A nanobody against Acidobacteriota guanylate kinase

The surface of guanylate kinase covered by this nanobody was a largely hydrophobic patch of strands and helix, bordered by loops and the start of the chain. The enzyme came from an Acidobacteriota bacterium, and the sequence used may be only part of it. Binding was never measured, and every structure and outcome here is a computational prediction.

Target sequence: MSIVYIISAPSGSGKSTLVNELRKLVPQLEFSISYTTRPVRGSEQNGREYFFVPRAEFDDMVRKGQFLEYAEVFGNCYGTAQQILDKAQNEGNDLLLDIDVQGAEQIKKKLPEAVSIFVLPPDREKL

Starting nanobody: DVQLQASGGGSVQAGGSLRLSCVASQNVSRIVTMGWYRQVPGSQRERVALIFLDIEDYAGSVEGRFTISRDNAKNSIYLQMNNLKPEDSAVYYCRALYSRIYWGQGTQVTVSS

Backbone model:
């Protein structure tokens, strides 16, 4: 039985570093790459940080019911494809969702057994 | 390859306590997540408690009554089960995520009224 983990953290918490280490250590842990309508920033690459898609393509996926969750934040859309959950379940792999709190709320309604992991920044006593 | 050995099940009256143990054949400090699941005949296995990295997670039905812990020196995790209820009766399974998913053999917990 596949476990869905929802990981979230405030900015600067080291979440991306943690996620990258988990990807190296656990091949049987599927990672969700979200779709977004926002432009590529910096050194980001399509299919790595996000699937960067035009708004029209995103809206088409919404109409076709292809998202497990989706949200609009400051004029840009973000979504998690249902396909990654189906893939993880079919392969018997756990799934890690790196999503914001709005997406997490939608996931918890559809998958009440999903495990919420909130990563806090390192303690401030390292000053 | 990892082997998991669960133990500590038994029969107890409602309100009683039991402590389950799961011993791993590899160093538990390398486990991404380890935890306990239970199954009543005719149902799917359900999550009871787990540790993801150092974060504990509990099913709502056991929160406040059960405590999961890890002992790296003994390559073990434990489930302390207090104030047991008849609905806690099940086969309890240990599950670990190393490079892949591993399951232990079940241990029976029976809580009588």
């Amino acid at each position: 039985m596949s476990i869905v983990y929802i990981i979230s953290a405030p900015s600067g918490s080291g979440k991306s570093t943690l996620v990258n280490e988990l990807r190296k250590l656990v091949p049987q842990l599927e990672f969700s790459i979200s779709y977004t309508t926002r432009p590529v920033r910096g050194s980001e690459q399509n299919g790595r940080e996000y699937f960067f898609v035009p708004r029209a393509e995103f809206d088409d996926m919404v109409r076709k019911g292809q998202f497990l969750e989706y949200a609009e934040v400051f004029g840009n859309c973000y979504g998690t494809a249902q396909q990654i959950l189906d893939k993880a379940q079919n392969e018997g792999n756990d799934l890690l969702l790196d999503i914001d709190v709005q997406g997490a709320e939608q996931i918890k309604k559809k998958l009440p057994e999903a495990v919420s992991i909130f990563v806090l920044p390192p303690d401030r006593e390292k000053l | 390859d990892v082997q998991l050995q669960a133990s500590g099940g038994g029969s107890v009256q409602a309100g009683g306590s039991l402590r389950l143990s799961c011993v791993a054949s590899q160093n538990v400090s390398r486990i991404v997540t380890m935890g306990w699941y239970r199954q009543v005949p005719g149902s799917q296995r359900e999550r009871v408690a787990l540790i993801f990295l150092d974060i504990e997670d509990y099913a709502g039905s056991v929160e406040g009554r059960f405590t999961i812990s890890r002992d790296n020196a003994k390559n073990s995790i434990y489930l302390q089960m207090n104030n047991l209820k008849p609905e806690d009766s099940a086969v309890y399974y240990c599950r670990a995520l190393y490079s892949r998913i591993y399951w232990g053999q079940g241990t029976q917990v029976t809580v009588s009224s």

Residues are numbered sequentially along each chain, without an antibody numbering scheme. Every mutation was made in the binder, and each variant was compared with the baseline, the best design up to that point.

Tyr98 to Lys, in CDR3, was worth a look because it left predicted binding about the same. Both side chains only grazed target Leu25 and Val26, so there was probably little to gain or lose. The baseline kept Tyr98.

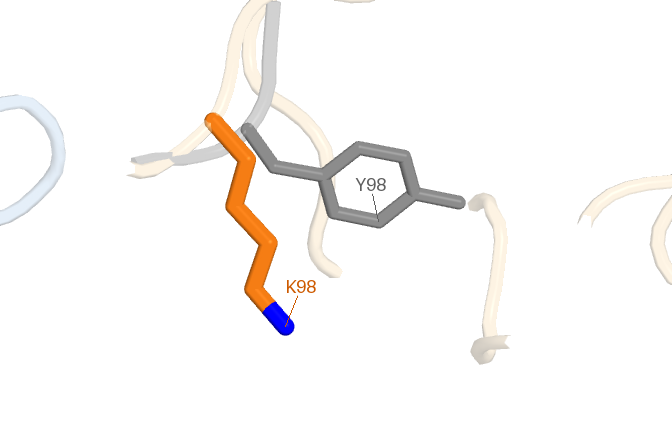
Tyr98 to Lys, with no target residue near enough to draw; close-ups show the old side chain in gray, the new one in orange and target residues in blue. Only one of the repeated predictions is pictured each time, with dashes for its possible hydrogen bonds; some don't hold up in repeat predictions, and the text doesn't count them.

Relative to the baseline, Phe52 to Lys made the nanobody a far poorer predicted binder. This CDR2 ring had rested on target Tyr5, Leu22 and Ile117, and the variant could not be placed reliably. Burying a charge among those side chains was probably costly. Phe52 stayed.

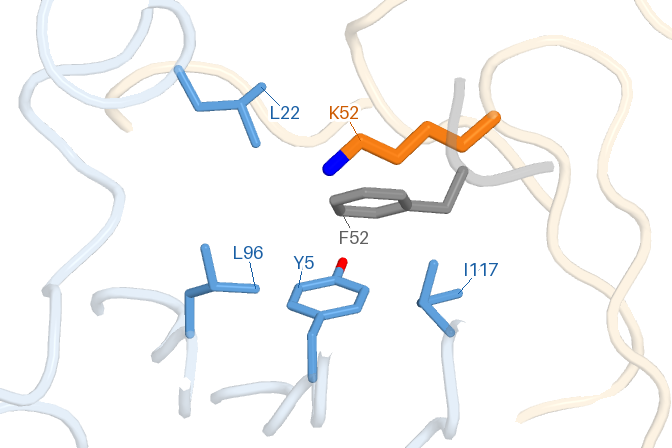
Phe52 to Lys, overlaid on the earlier pose, with target Tyr5, Leu22, Leu96 and Ile117.

Arg95 to Lys, in CDR3, was expected to lower affinity sharply. The arginine had formed a salt bridge with target Asp94 and a hydrogen bond to the backbone of target Met1, while the lysine variant had no dependable pose. Lysine keeps the charge but lacks the broad guanidinium group, which may have been needed to reach both partners. The mutation was dropped.

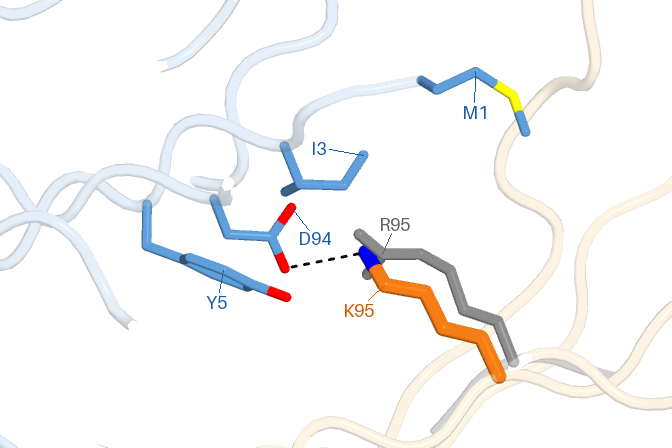
Arg95 to Lys, with target Met1, Ile3, Tyr5 and Asp94.

The Ile55 to Val change, in CDR2, helped predicted binding. Either residue lay against target Ile117, but the variant added contacts from binder Phe52 to target Val115, binder Leu53 to target Ile117 and binder Leu97 to target Tyr5. Binder Arg47 left target Val115. The smaller side chain may have let its neighbors settle closer, and this variant became the baseline.

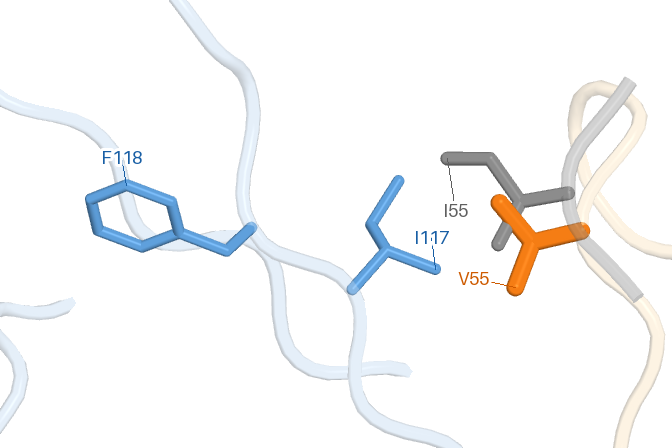
Ile55 to Val, with target Ile117 and Phe118.

According to the structural model, Ile101 to Phe in CDR3 decreased binding. Isoleucine had touched target Asp94, and phenylalanine also reached target Asn93 and Gln28, making a backbone hydrogen bond to the latter. However, binder Thr33 came away from target Tyr5, Phe52 from target Val115 and Leu53 from target Ile117. The ring may have gained its rim contacts at the center's expense. Ile101 stayed.

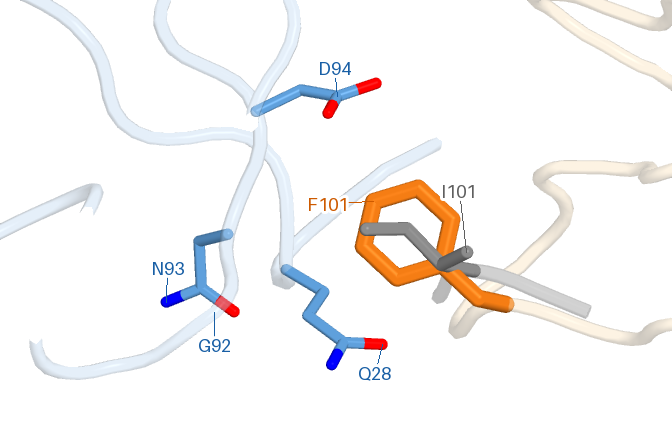
Ile101 to Phe, with target Gln28, Gly92, Asn93 and Asp94.

The Ile101 to Val variant was predicted to associate about as readily as the baseline. Valine only brushed target Gly92 and Asp94, suggesting that isoleucine's closer contact with Asp94 contributed little. The baseline was unchanged.

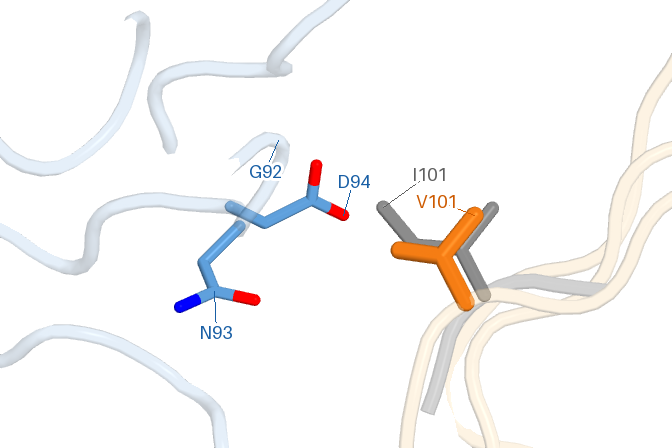
Ile101 to Val, with target Gly92, Asn93 and Asp94.

Val55 to Pro was worth a look because it impaired predicted binding. Proline still met target Ile117, and binder Phe52 picked up target Leu22, but Phe52 lost target Val115 and binder Leu53 lost target Ile117. Both lost contacts had arrived with valine, so proline's constrained backbone may have undone that fit. Val55 was retained.

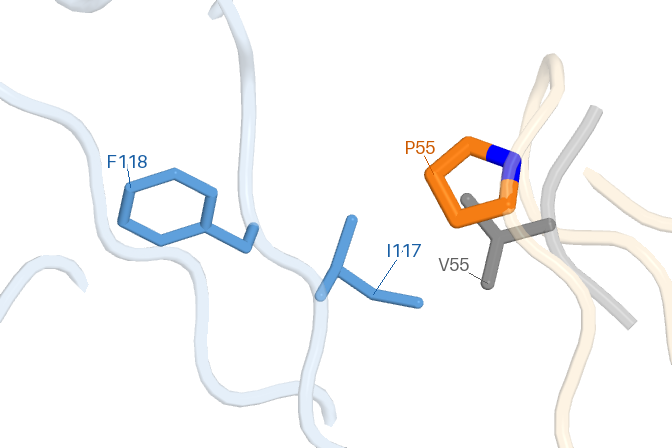
Val55 to Pro, with target Ile117 and Phe118.

Against the baseline, Thr33 to Ser in CDR1 made the nanobody a better predicted binder. Threonine had simply leaned on target Tyr5, whereas serine also hydrogen bonded to it, perhaps because losing the methyl group freed the hydroxyl to turn. Binder Ile101 gained packing and a backbone hydrogen bond with target Gln28, binder Phe52 traded target Val115 for Leu96, and binder Leu97 left target Tyr5. Ser33 joined Val55 in the baseline.

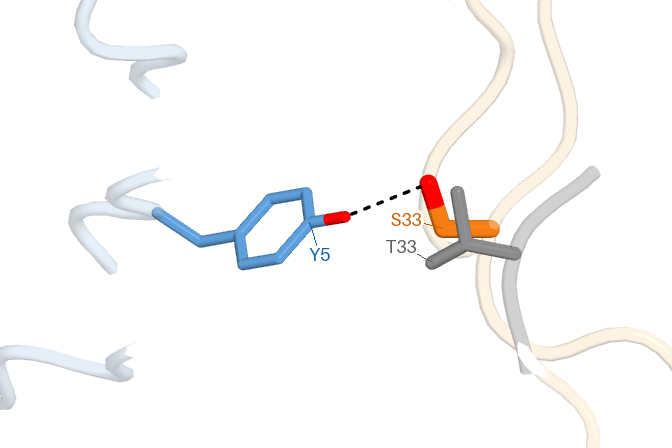
Thr33 to Ser, with target Tyr5.

Leu50 to Arg, in CDR2, was expected to lower affinity greatly. Leucine had covered target Val115, and no trustworthy pose emerged with arginine. A long, charged side chain probably fitted badly against this nonpolar strand residue. Leu50 stayed.

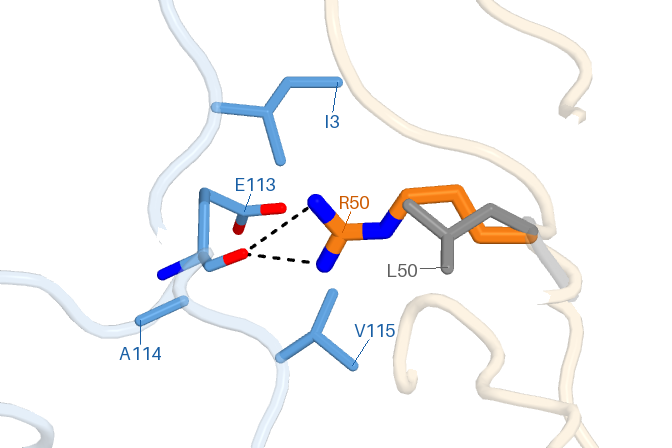
Leu50 to Arg, with target Ile3, Glu113, Ala114 and Val115.

The Arg95 to Asp change badly hurt predicted binding. The model could not settle on a complex, plausibly because a short acid could replace neither the bond to target Met1 nor the salt bridge, and would repel target Asp94. It was discarded.

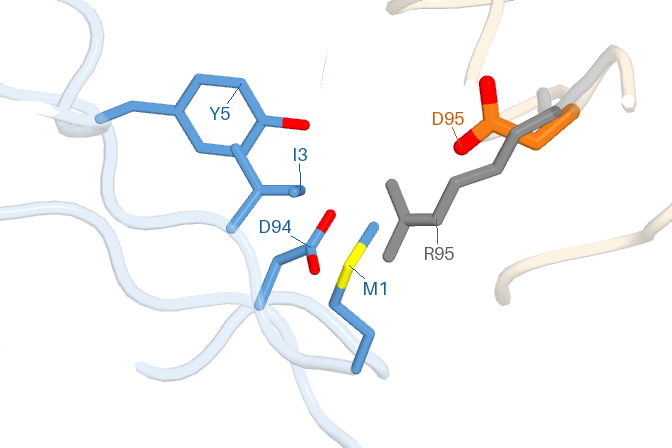
Arg95 to Asp, overlaid on the earlier pose, with target Met1, Ile3, Tyr5 and Asp94.

According to the model, Leu50 to Thr left binding essentially unaffected. Threonine sat on target Val115 as leucine had, suggesting that a compact, uncharged side chain was enough here. The baseline kept leucine.

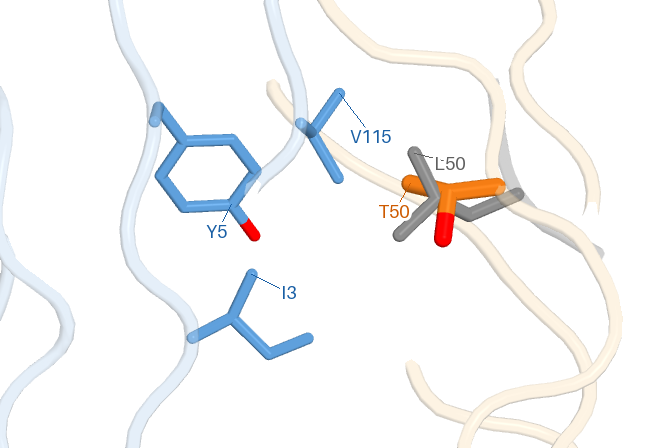
Leu50 to Thr, with target Ile3, Tyr5 and Val115.

The Arg95 to His variant was predicted to associate far less readily than the baseline. Histidine lay against target Ile3 but made neither of arginine's bonds to target Met1 and Asp94, probably being too short and mostly uncharged. Binder Arg47 gained a backbone hydrogen bond with target Glu113 but also came near the like charge of target Lys108. The variant was set aside.

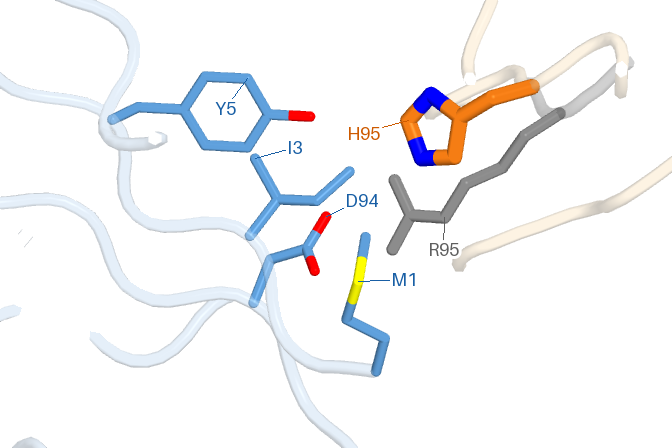
Arg95 to His, with target Met1, Ile3, Tyr5 and Asp94.

Arg95 to Pro was worth a look because it severely impaired predicted binding. No convincing pose was found. Proline offers no charge or hydrogen bond donor for target Asp94 and Met1, and it may also have distorted the base of CDR3. It was not kept.

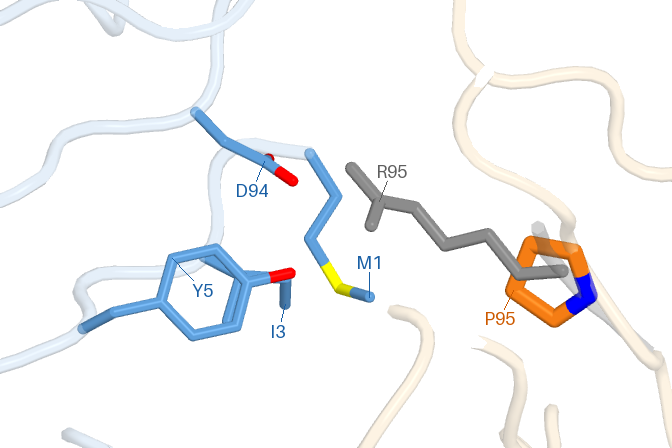
Arg95 to Pro, overlaid on the earlier pose, with target Met1, Ile3, Tyr5 and Asp94.

Relative to the baseline, Arg95 to Glu made the nanobody a much poorer predicted binder. Its placement was again unreliable. Although longer than aspartate, glutamate would still put a negative charge where arginine had paired with target Asp94. Arg95 remained.

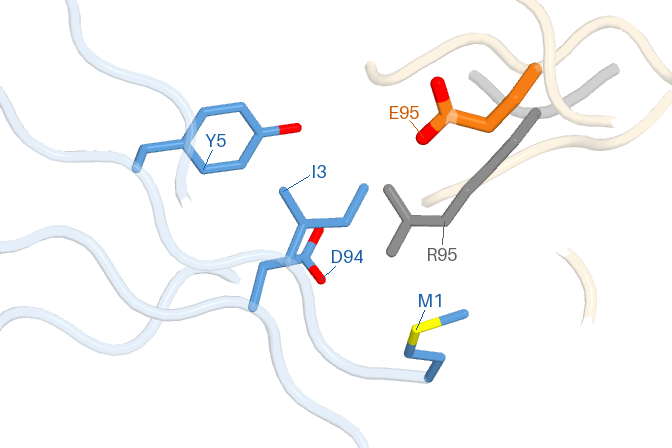
Arg95 to Glu, with target Met1, Ile3, Tyr5 and Asp94.

Ile101 to Val, now alongside Ser33, was expected to leave affinity intact. Isoleucine's contacts with target Gln28 and Asn93, including the backbone hydrogen bond, gave way to glancing ones with target Gly92 and Asp94. These rim contacts seemed dispensable, though new packing of binder Val32 on target Val26 and binder Leu97 on target Tyr5 may have compensated. Ile101 stayed.

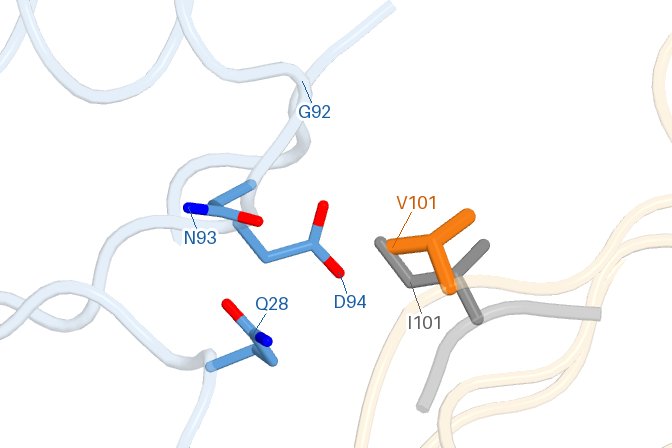
Ile101 to Val in the Ser33 background, with target Gln28, Gly92, Asn93 and Asp94.

The Phe52 to Trp change was neutral for predicted binding. The larger ring kept target Tyr5, Leu96 and Ile117 and extended to Ile7 and Val115. Binder Tyr37 lost target Ile3 and binder Ile101 lost target Gln28, which may have offset the wider coverage. The baseline retained Phe52.

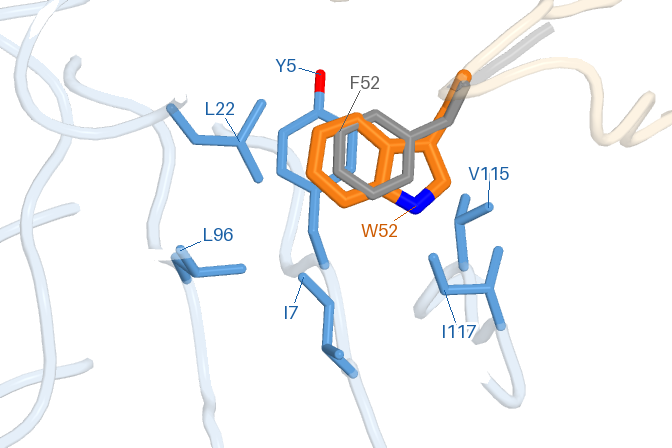
Phe52 to Trp, with target Tyr5, Ile7, Leu22, Leu96, Val115 and Ile117.

According to the structural model, Phe52 to Tyr greatly decreased binding. Tyrosine held target Tyr5 and Ile117 but lost Leu96, while binder Val55 parted from target Ile117 and binder Ile101 from target Gln28. Since tryptophan had been tolerated, the likely problem was a hydroxyl in hydrophobic surroundings rather than bulk. The mutation was dropped.

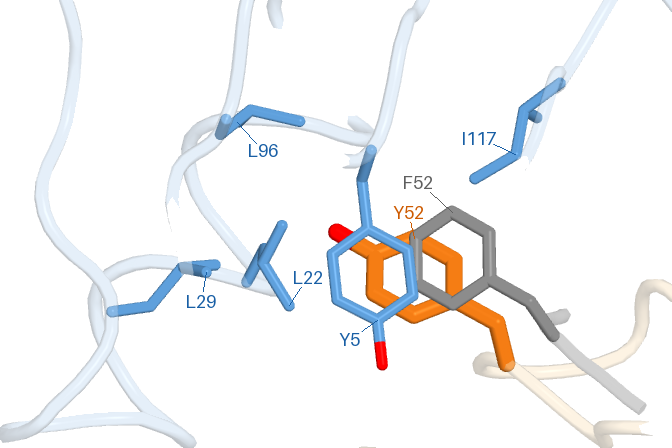
Phe52 to Tyr, with target Tyr5, Leu22, Leu29, Leu96 and Ile117.

The Ile101 to Asn variant was predicted to associate less readily than the baseline. Asparagine exchanged isoleucine's contacts with target Gln28 and Asn93 for a hydrogen bond to target Asp94. Binder Arg95 switched its hydrogen bond from target Met1 to Tyr5, and binder Ser33 stopped packing on that tyrosine. The new polar group may have disturbed a more valuable arrangement next door. Ile101 was kept.

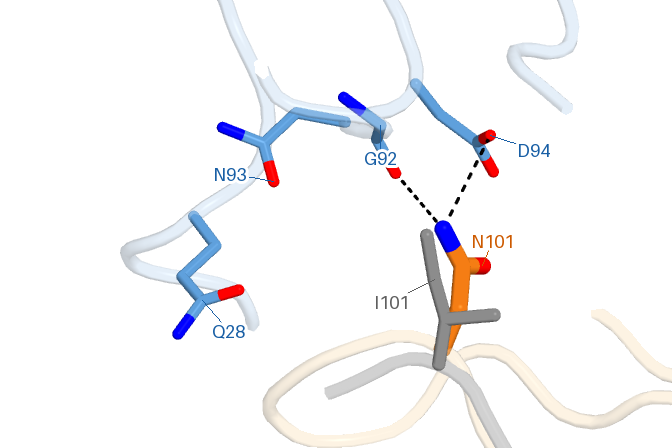
Ile101 to Asn, with target Gln28, Gly92, Asn93 and Asp94.

Ser99 to Asp, in CDR3, was worth a look because it improved predicted binding. Both residues only skimmed target Leu25 through Gln28, so their own contacts did not explain the gain. Elsewhere, binder Val32 settled onto target Leu25 and Val26 and binder Phe52 traded target Leu96 for Ile7, while binder Tyr37 left target Ile3 and binder Ile101 lost its hydrogen bond to target Gln28. This variant became the baseline.

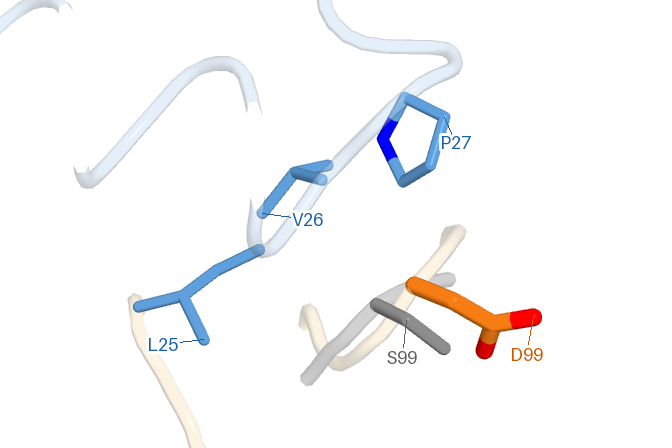
Ser99 to Asp, with target Leu25, Val26 and Pro27.

The best design overall carried Thr33 to Ser, Ile55 to Val and Ser99 to Asp. It was predicted to bind far better than the starting nanobody, although confidence in its interface was only moderate.

Final nanobody: DVQLQASGGGSVQAGGSLRLSCVASQNVSRIVSMGWYRQVPGSQRERVALIFLDVEDYAGSVEGRFTISRDNAKNSIYLQMNNLKPEDSAVYYCRALYDRIYWGQGTQVTVSS

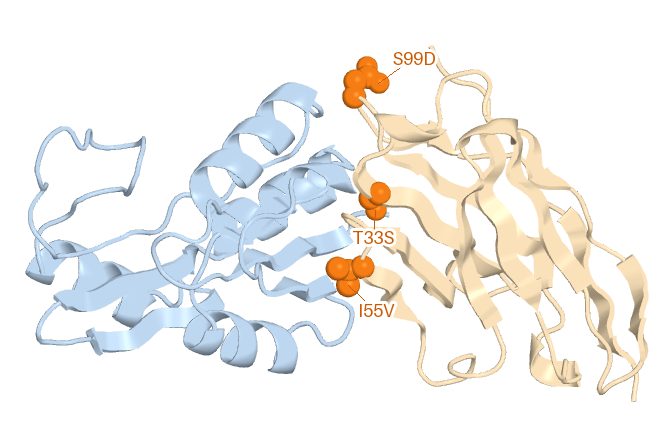
The final complex, with the target in pale blue, the binder in pale orange and side chains that differ from the start as orange spheres.

The predictions favored a hydrophobic center held beside a polar anchor. The anchor was binder Arg95, bridging target Asp94 and the Met1 backbone, and none of the replacements tried came close, even lysine. At the center, binder position 52 called for phenylalanine or tryptophan over target Tyr5, Ile7, Val115 and Ile117. Valine was preferred at binder position 55 against target Ile117, serine at 33 for a hydrogen bond to target Tyr5, and leucine or threonine at 50 over target Val115. Binder Val32, Leu53 and Leu97 supplied further hydrophobic packing, including on the target's helix, but were never varied.

At the binder's rim, the predictions accepted tyrosine or lysine at 98, preferred aspartate to serine at 99, and favored isoleucine or valine at 101. They argued against replacing Arg95, and against lysine or tyrosine at 52, arginine at 50, proline at 55, and phenylalanine or asparagine at 101.